# Mutating a minibinder against a Kingella potus dehydrogenase

A tryptophan on a target loop is the landmark of this site, with several binder residues gathered around it. The target is a short chain dehydrogenase from Kingella potus, possibly one domain of it, and the binder has 94 residues. All structures and effects on binding here are computed from predicted interfaces, not measured.

Target sequence: MLVIIGGSGMLFAASQTLTEHSQTQVLLCGRQQARYQAILTAFEHAEFFPFDFSQAKSYAALAEKLNQQTQPISLLAWIHSPYYPHLLKLLDEIKPLLKKAYLVKGTSSNPLPQALMNDFPLTVIQLGKHTSENRWLTHQEISQQVLEAVAGKQAV

Starting binder: QSLPTARLRDYMLRKSEAMLAEMRANPDGMTGGNEYDIMEQLEDLAEDLKDLRAANSAPAGEIAELRARFESLRNLAESSKLDMARVREYMAAQ

Co-folded model of the target and the binder:
């Protein structure tokens, strides 16, 4: 199962591509199902899960949902830095099933909790400015970085 | 109640879009490394506000929650701008 948190905004193109190419069920997590409707309509293996990354109860409900699975779990998440402790609890609760996690990090100033870096199969996708043009990345460029990181996980 | 909340809805949308445009146009205008998290949250907020406007809707409880999100993001963005102004003054003195 592939789980996507924060995939309906800047990461929407990545969510769509990952869902299209997924050989397993995809769980699209967010506050509003309508934000994912194009993906949910296009792919029968896509499912919506109501989730608010600022609410500890959302992480507990997601962990309960995921612990019903017998197959490995891969996670892609963009969670803002105040809520990294909630992500840590989620990963602890699903650890026996967790194959891989990818965290999109939109902040360069707020470190991850040490346990996130050390205790889980976690890859950080740190966002930065465009290297050759003095500008922020576009939504498409952000999604492309995510897709490249996810596709390259086996090469490293 | 709908008129005052509808005006606040539209104000927050205009300001959120103006803040996004400024951040996109000025990649060196802020410090702290939180710019993608701020821009992502402003885009999410603006989409919620646009949906309410399209529905001609301004429920007081939802507008209050959106206001709290808006004020938090505005304060964070302004703090980052002030820090950058201090950095520029330092660099100019070199």
């Amino acid at each position: 199962m592939l789980v996507i948190i924060g995939g309906s905004g800047m990461l929407f193109a990545a969510s769509q591509t990952l869902t299209e190419h997924s050989q397993t069920q995809v769980l699209l997590c967010g506050r509003q199902q309508a934000r994912y409707q194009a993906i949910l309509t296009a792919f029968e293996h896509a499912e919506f899960f109501p989730f608010d990354f600022s609410q500890a109860k959302s992480y507990a409900a997601l962990a309960e949902k995921l612990n019903q699975q017998t197959q490995p779990i891969s996670l892609l998440a963009w969670i803002h830095s105040p809520y990294y402790p909630h992500l840590l609890k989620l990963l602890d609760e699903i650890k026996p099933l967790l194959k891989k996690a990818y965290l999109v990090k939109g902040t360069s100033s707020n470190p991850l909790p040490q346990a996130l870096m050390n205790d889980f199969p976690l890859t950080v996708i740190q966002l930065g400015k465009h290297t050759s043009e003095n500008r922020w990345l576009t939504h498409q460029e952000i999604s492309q970085q995510v897709l490249e990181a996810v596709a390259g996980k086996q090469a490293v | 109640q709908s008129l005052p909340t509808a005006r606040l809805r539209d104000y927050m949308l205009r300001k959120s879009e103006a803040m996004l445009a400024e951040m996109r146009a000025n990649p060196d205008g802020m410090t702290g490394g939180n710019e993608y998290d701020i821009m992502e949250q402003l885009e999410d907020l603006a989409e919620d506000l646009k949906d309410l406007r399209a529905a001609n809707s301004a429920p007081a409880g939802e507008i209050a929650e959106l206001r709290a999100r808006f004020e938090s993001l505005r304060n964070l963005a302004e703090s980052s701008k002030l820090d950058m102004a201090r950095v520029r003054e330092y660099m100019a003195a070199q």

Each step makes one mutation in the incumbent, the best binder so far, and compares the two.

## Step 1: Asp28Asn

Is Asp28Asn a stronger or a weaker candidate for binding?

Prediction: Weaker, it seems. In a binder loop, Asp28 forms a salt bridge with target Lys129 and a hydrogen bond with target Asn134. Neutral asparagine keeps only a hydrogen bond to Lys129. Losing the charge, the Asn134 contact or both may explain the drop. Asp28 stays.

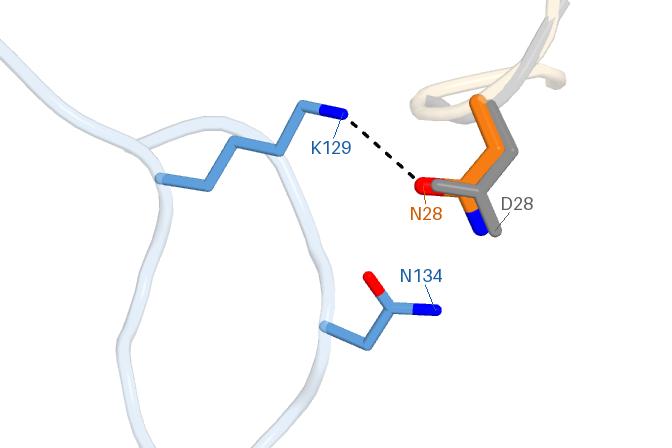
Asp28Asn beside target Lys129 and Asn134, with the old side chain gray, the new one orange and target residues blue. Dashes in these pictures mark polar contacts in a single prediction; only those that persist from model to model count as bonds in the text.

## Step 2: Asp37Leu

Does Asp37Leu raise, lower or preserve binding?

Prediction: It lowers it sharply, leaving no reliable pose. Asp37, in the binder's second helix, hydrogen-bonds to target Trp78 and rests against His80 and Gly106. Leucine has a similar shape but no polar tip, which this spot probably needs. Asp37 stays.

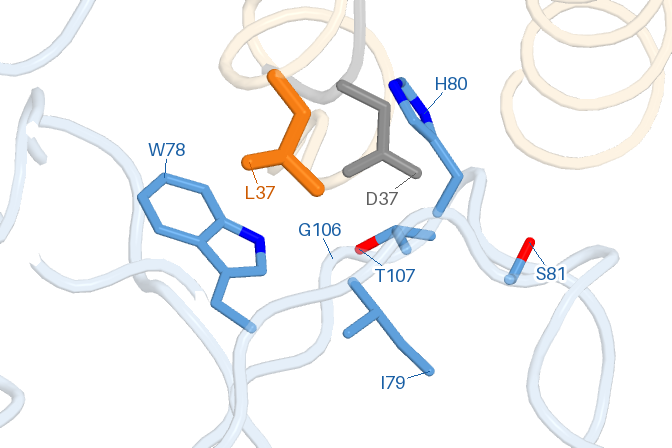
Asp37Leu near target Trp78, His80 and Gly106.

## Step 3: Asp28Leu

For binding, is Asp28Leu an upgrade or a downgrade?

Prediction: A large downgrade, with the binder's placement uncertain. Leucine's side chain can neither pair with target Lys129 nor hydrogen-bond to Asn134. Since it fares worse than asparagine, polarity appears to matter here. The incumbent stands.

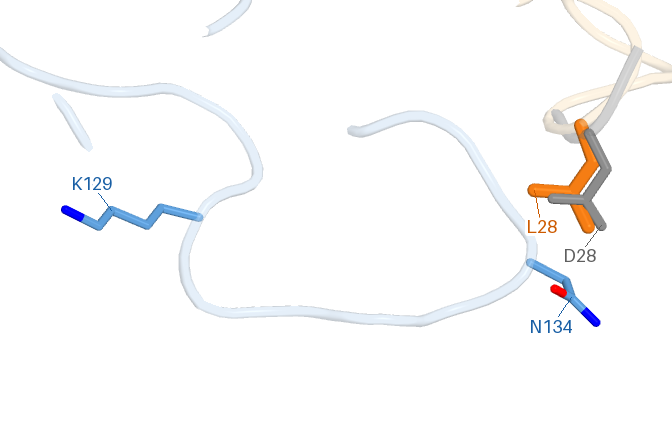
Asp28Leu beside target Lys129 and Asn134.

## Step 4: Asp37Glu

How would Asp37Glu change the interaction?

Prediction: It would weaken it. Glutamate still rests against target His80 and Gly106, but trades the Trp78 hydrogen bond for one to the Gly106 backbone. Binder Glu35 and Tyr36 gain contacts with target Thr107, while binder Gly32 and Asn34 lose hydrogen bonds to target Ser109 and Thr107, respectively. The charge is unchanged, so the extra length is the likely problem. Asp37 stays.

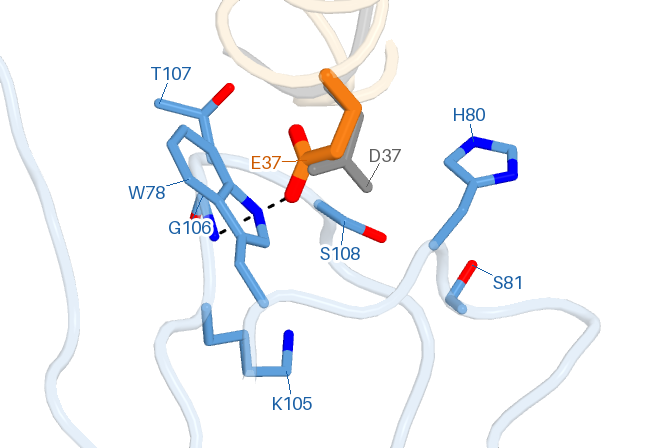
Asp37Glu near target Trp78, His80, Gly106 and Thr107.

## Step 5: Asp48Asn

Would you expect Asp48Asn to loosen the binder's hold?

Prediction: No, the hold is about the same. Asp48, in the second helix, forms salt bridges with target Arg31 and Arg35 and a hydrogen bond with Gln32. Asparagine hydrogen-bonds to Gln32 and Arg35, and binder Glu47 gains packing against that arginine. Neighboring binder acids may make this charge dispensable. With no gain, Asp48 stays.

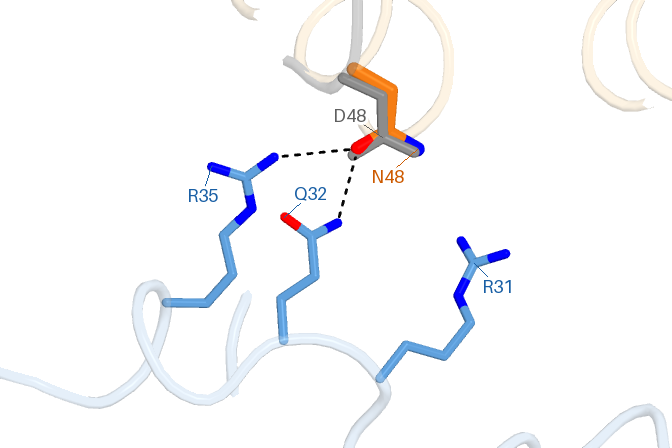
Asp48Asn beside target Arg31, Gln32 and Arg35.

## Step 6: Gly32Glu

Does Gly32Glu improve binding, or is it a liability?

Prediction: It is a serious liability, and no convincing complex emerges. Binder Gly32 sits in a loop and hydrogen-bonds through its backbone to target Ser109. Glutamate may crowd the site or prevent a bend that glycine allows. Gly32 stays.

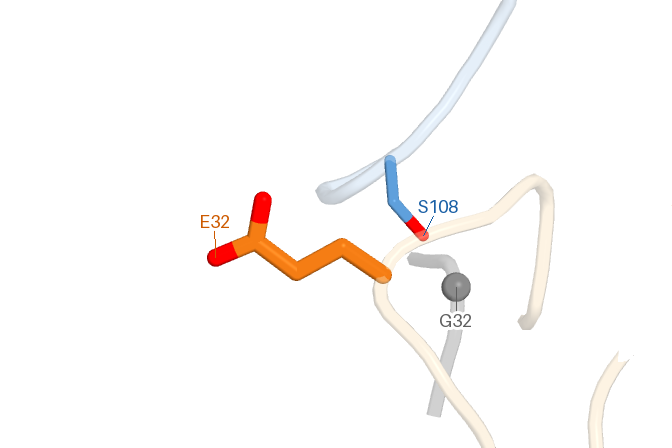
Gly32Glu near target Ser108.

## Step 7: Met39Phe

Does Met39Phe make a stronger or a weaker candidate?

Prediction: Much weaker, it seems, with no dependable pose. Met39, in the second helix, lies against target Trp136, the landmark tryptophan. Phenylalanine is also hydrophobic, but its rigid ring may not fit where a flexible chain does. Met39 stays.

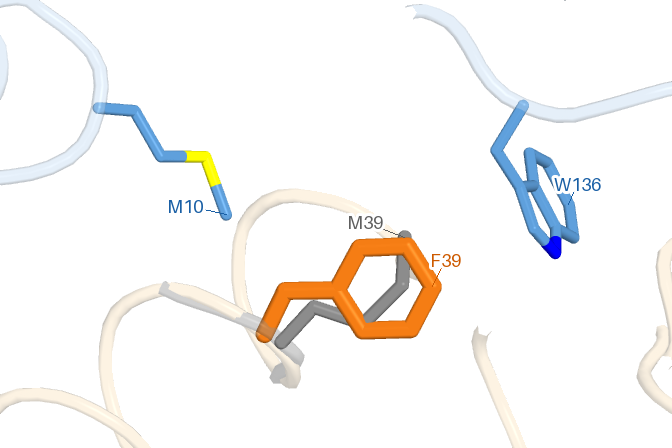
Met39Phe near target Met10 and Trp136.

## Step 8: Glu43Gln

Is binding raised, lowered or preserved by Glu43Gln?

Prediction: It is greatly lowered, and the pose becomes doubtful. Glu43, in the second helix, hydrogen-bonds to target His139. Glutamine is nearly the same size, which suggests that the histidine prefers a charged acceptor. Glu43 stays.

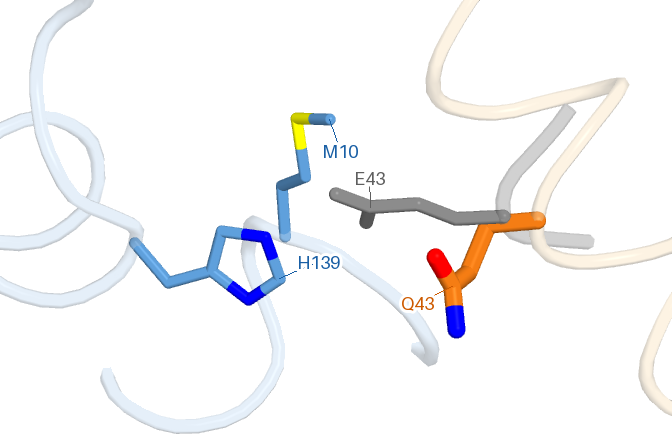
Glu43Gln near target Met10 and His139.

## Step 9: Tyr36Val

Is Tyr36Val an upgrade or a downgrade?

Prediction: A steep downgrade, with no trustworthy placement. Tyr36, in the second helix, nestles among target Trp78, Gly106, Leu127, Gly128, Trp136, Leu137 and Ile142, and hydrogen-bonds to the backbone of Gly128 and Leu137. Valine is presumably too short to fill this pocket, and it has no hydroxyl. Tyr36 stays.

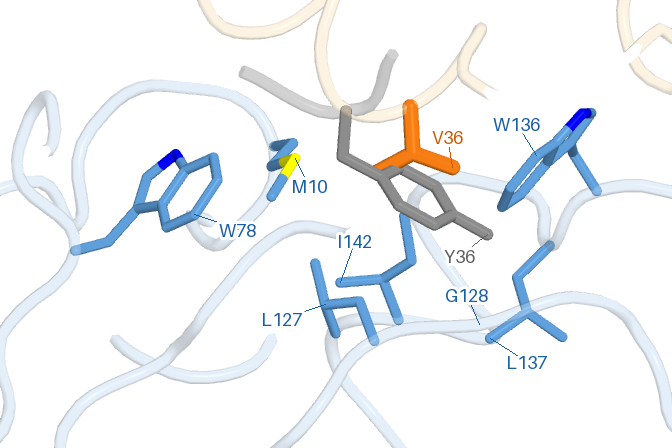
Tyr36Val among target Trp78, Leu127, Gly128, Trp136, Leu137 and Ile142.

## Step 10: Asp37His

What would Asp37His do to the interaction?

Prediction: It would weaken it severely, leaving the binding mode unresolved. Histidine is polar, but brings a bulky, largely neutral ring to aspartate's place beside target Trp78, His80 and Gly106. Taken with leucine and glutamate, this points to a need for a short acid. Asp37 stays.

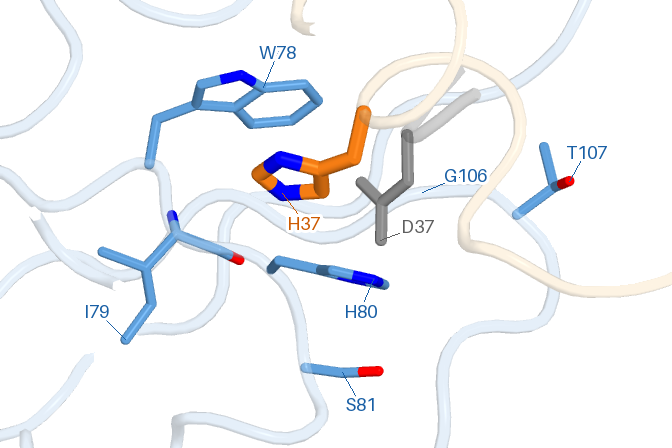
Asp37His near target Trp78, His80 and Gly106.

## Step 11: Arg69Glu

Should Arg69Glu loosen the binder's hold?

Prediction: Yes, it loosens greatly, and no credible pose remains. Arg69, in the binder's third helix, lies near target Arg31, a like charge. Reversing the charge should in principle replace repulsion with attraction, so the contacts do not explain this result. Arg69 stays.

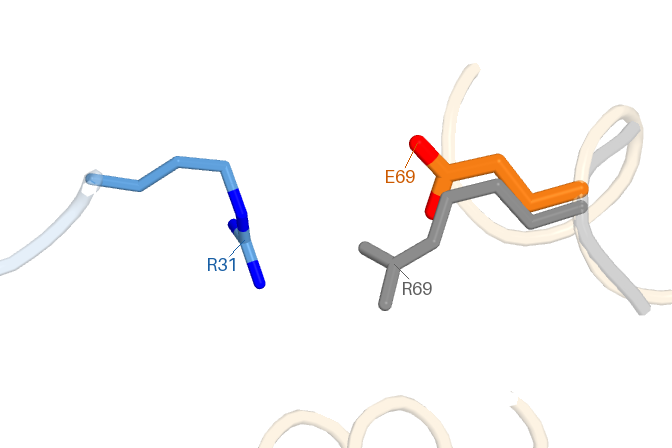
Arg69Glu, overlaid on the earlier design's pose, near target Arg31.

## Step 12: Met39Ile

Is Met39Ile an improvement or a liability?

Prediction: A major liability, without a well-defined complex. Isoleucine is shorter than methionine and branches near the backbone, so it may meet target Trp136 poorly. As with phenylalanine, hydrophobicity alone appears insufficient. Met39 stays.

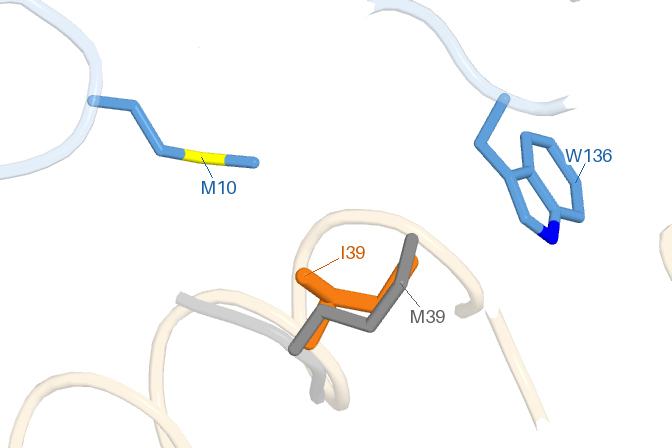
Met39Ile near target Met10 and Trp136.

## Step 13: Arg69Met

Would Arg69Met be a stronger or a weaker candidate?

Prediction: Far weaker, it seems, with an uncertain pose. Methionine removes the like charge near target Arg31, yet fares badly, as glutamate does. Arg69 may support the binder's own acid-rich fold, though the interface contacts cannot show this. It is retained.

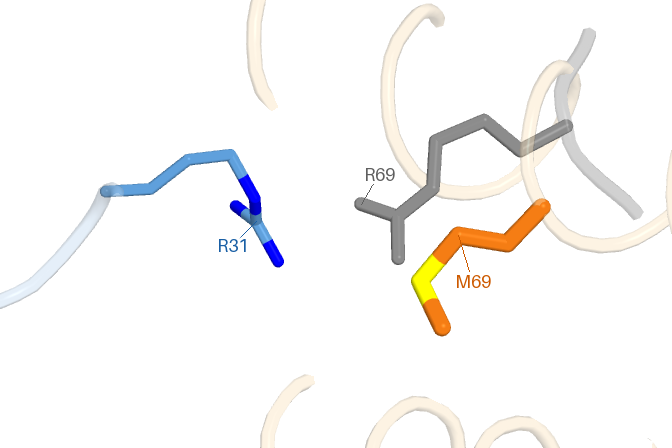
Arg69Met, overlaid on the earlier design's pose, near target Arg31.

## Step 14: Pro27Leu

Does Pro27Leu raise binding, lower it or preserve it?

Prediction: It lowers it drastically, and the binder finds no settled position. Pro27, in a binder loop, presses against target Lys129, Asn134, Arg135 and Trp136, with a backbone hydrogen bond to Lys129. Leucine probably gives up both the compact fit and the backbone stiffness of proline's ring. Pro27 stays.

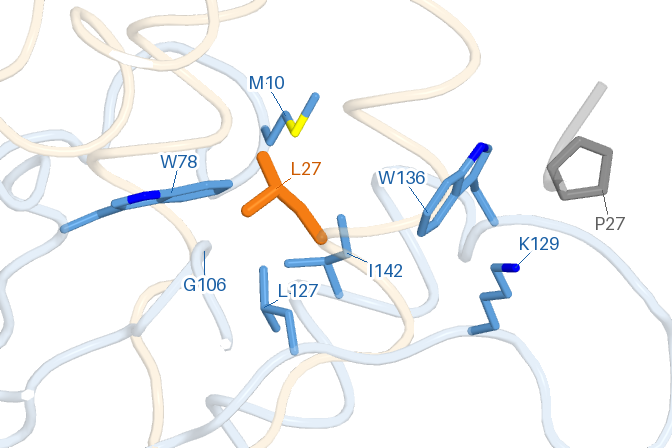
Pro27Leu, overlaid on the earlier design's pose, with target Lys129 and Trp136.

## Step 15: Glu40Asp

Would Glu40Asp be an upgrade or a downgrade for binding?

Prediction: An upgrade. Glu40, in the second helix, touches target Met10 and Trp78 and hydrogen-bonds to His80. Aspartate keeps these contacts and also packs against His80. The shorter acid seems to sit more snugly, and this variant becomes the incumbent.

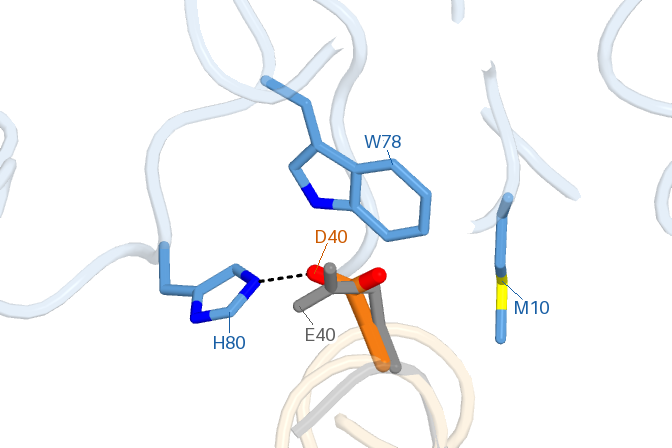
Glu40Asp beside target Met10, Trp78 and His80.

## Step 16: Lys81Gly

How would Lys81Gly alter the interaction?

Prediction: It would strengthen it. Neither lysine nor glycine at binder position 81 makes lasting contact with the target, and elsewhere binder Asn34 loses its hydrogen bond to target Thr107. The contacts do not account for the gain, which may be indirect. Gly81 joins Asp40 in the incumbent.

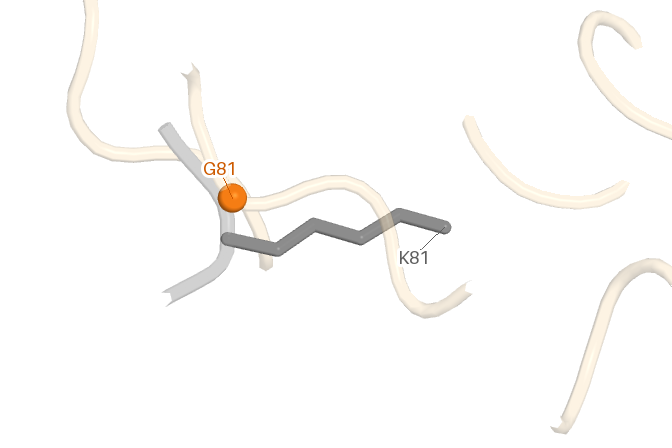
Lys81Gly, with no target residue close enough to draw.

## Step 17: Asp28Asn

With Asp40 and Gly81 in place, would you expect Asp28Asn to loosen the hold?

Prediction: No, the hold is essentially unchanged. Asparagine again gives up the salt bridge, but now hydrogen-bonds to both target Lys129 and Asn134. Keeping Asn134 may explain the difference from step 1, so a mutation's cost can depend on its background. Asp28 stays.

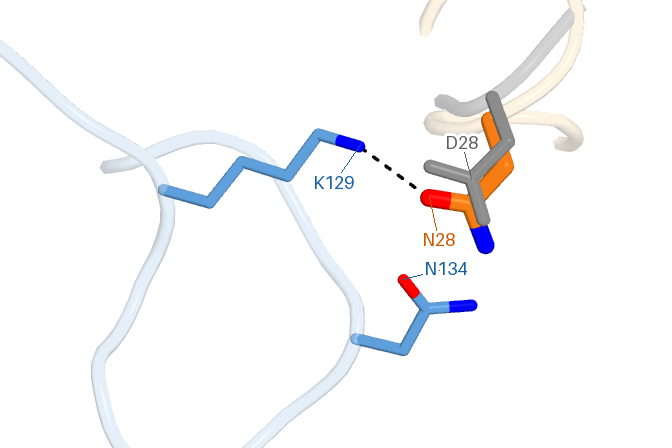
Asp28Asn beside target Lys129 and Asn134.

## The final design

The best design carries Glu40Asp and Lys81Gly. Its interface is confidently modelled, and it is predicted to bind far better than the starting design.

Final binder: QSLPTARLRDYMLRKSEAMLAEMRANPDGMTGGNEYDIMDQLEDLAEDLKDLRAANSAPAGEIAELRARFESLRNLAESSGLDMARVREYMAAQ

In this complex, binder Asp40 hydrogen-bonds to target Trp78 and His80, while binder Asp37 now hydrogen-bonds to target Ser81.

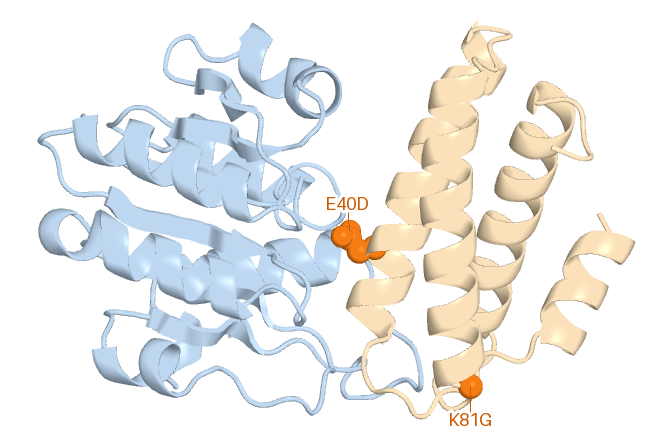
The whole final complex, target pale blue and binder pale orange, with side chains that differ from the start as orange spheres.

## What this target wants

The predictions favor a tyrosine at binder position 36, filling the pocket between target Trp78 and Trp136 and bonding to its backbone. Compact Pro27 and flexible Met39 suit the surface around Trp136, and glycine suits loop position 32.

They also favor acids of particular lengths: aspartates at binder positions 37 and 40 beside target His80, and glutamate at 43 for target His139. Position 28 appears to need a polar side chain for target Lys129 and Asn134, with aspartate the safer choice. Binder Asp44, Asp48 and Asp51 face the target's Arg31 and Arg35 patch, though position 48 tolerates asparagine. Arg69 and Gly81 are favored for reasons the contacts leave open.

The models argue against leucine at 27, 28 or 37, longer or bulkier residues at 32 and 37, a small residue at 36, ringed or branched replacements at 39, and a neutral amide at 43. They also caution against replacing Arg69 merely because its charge looks unfavorable.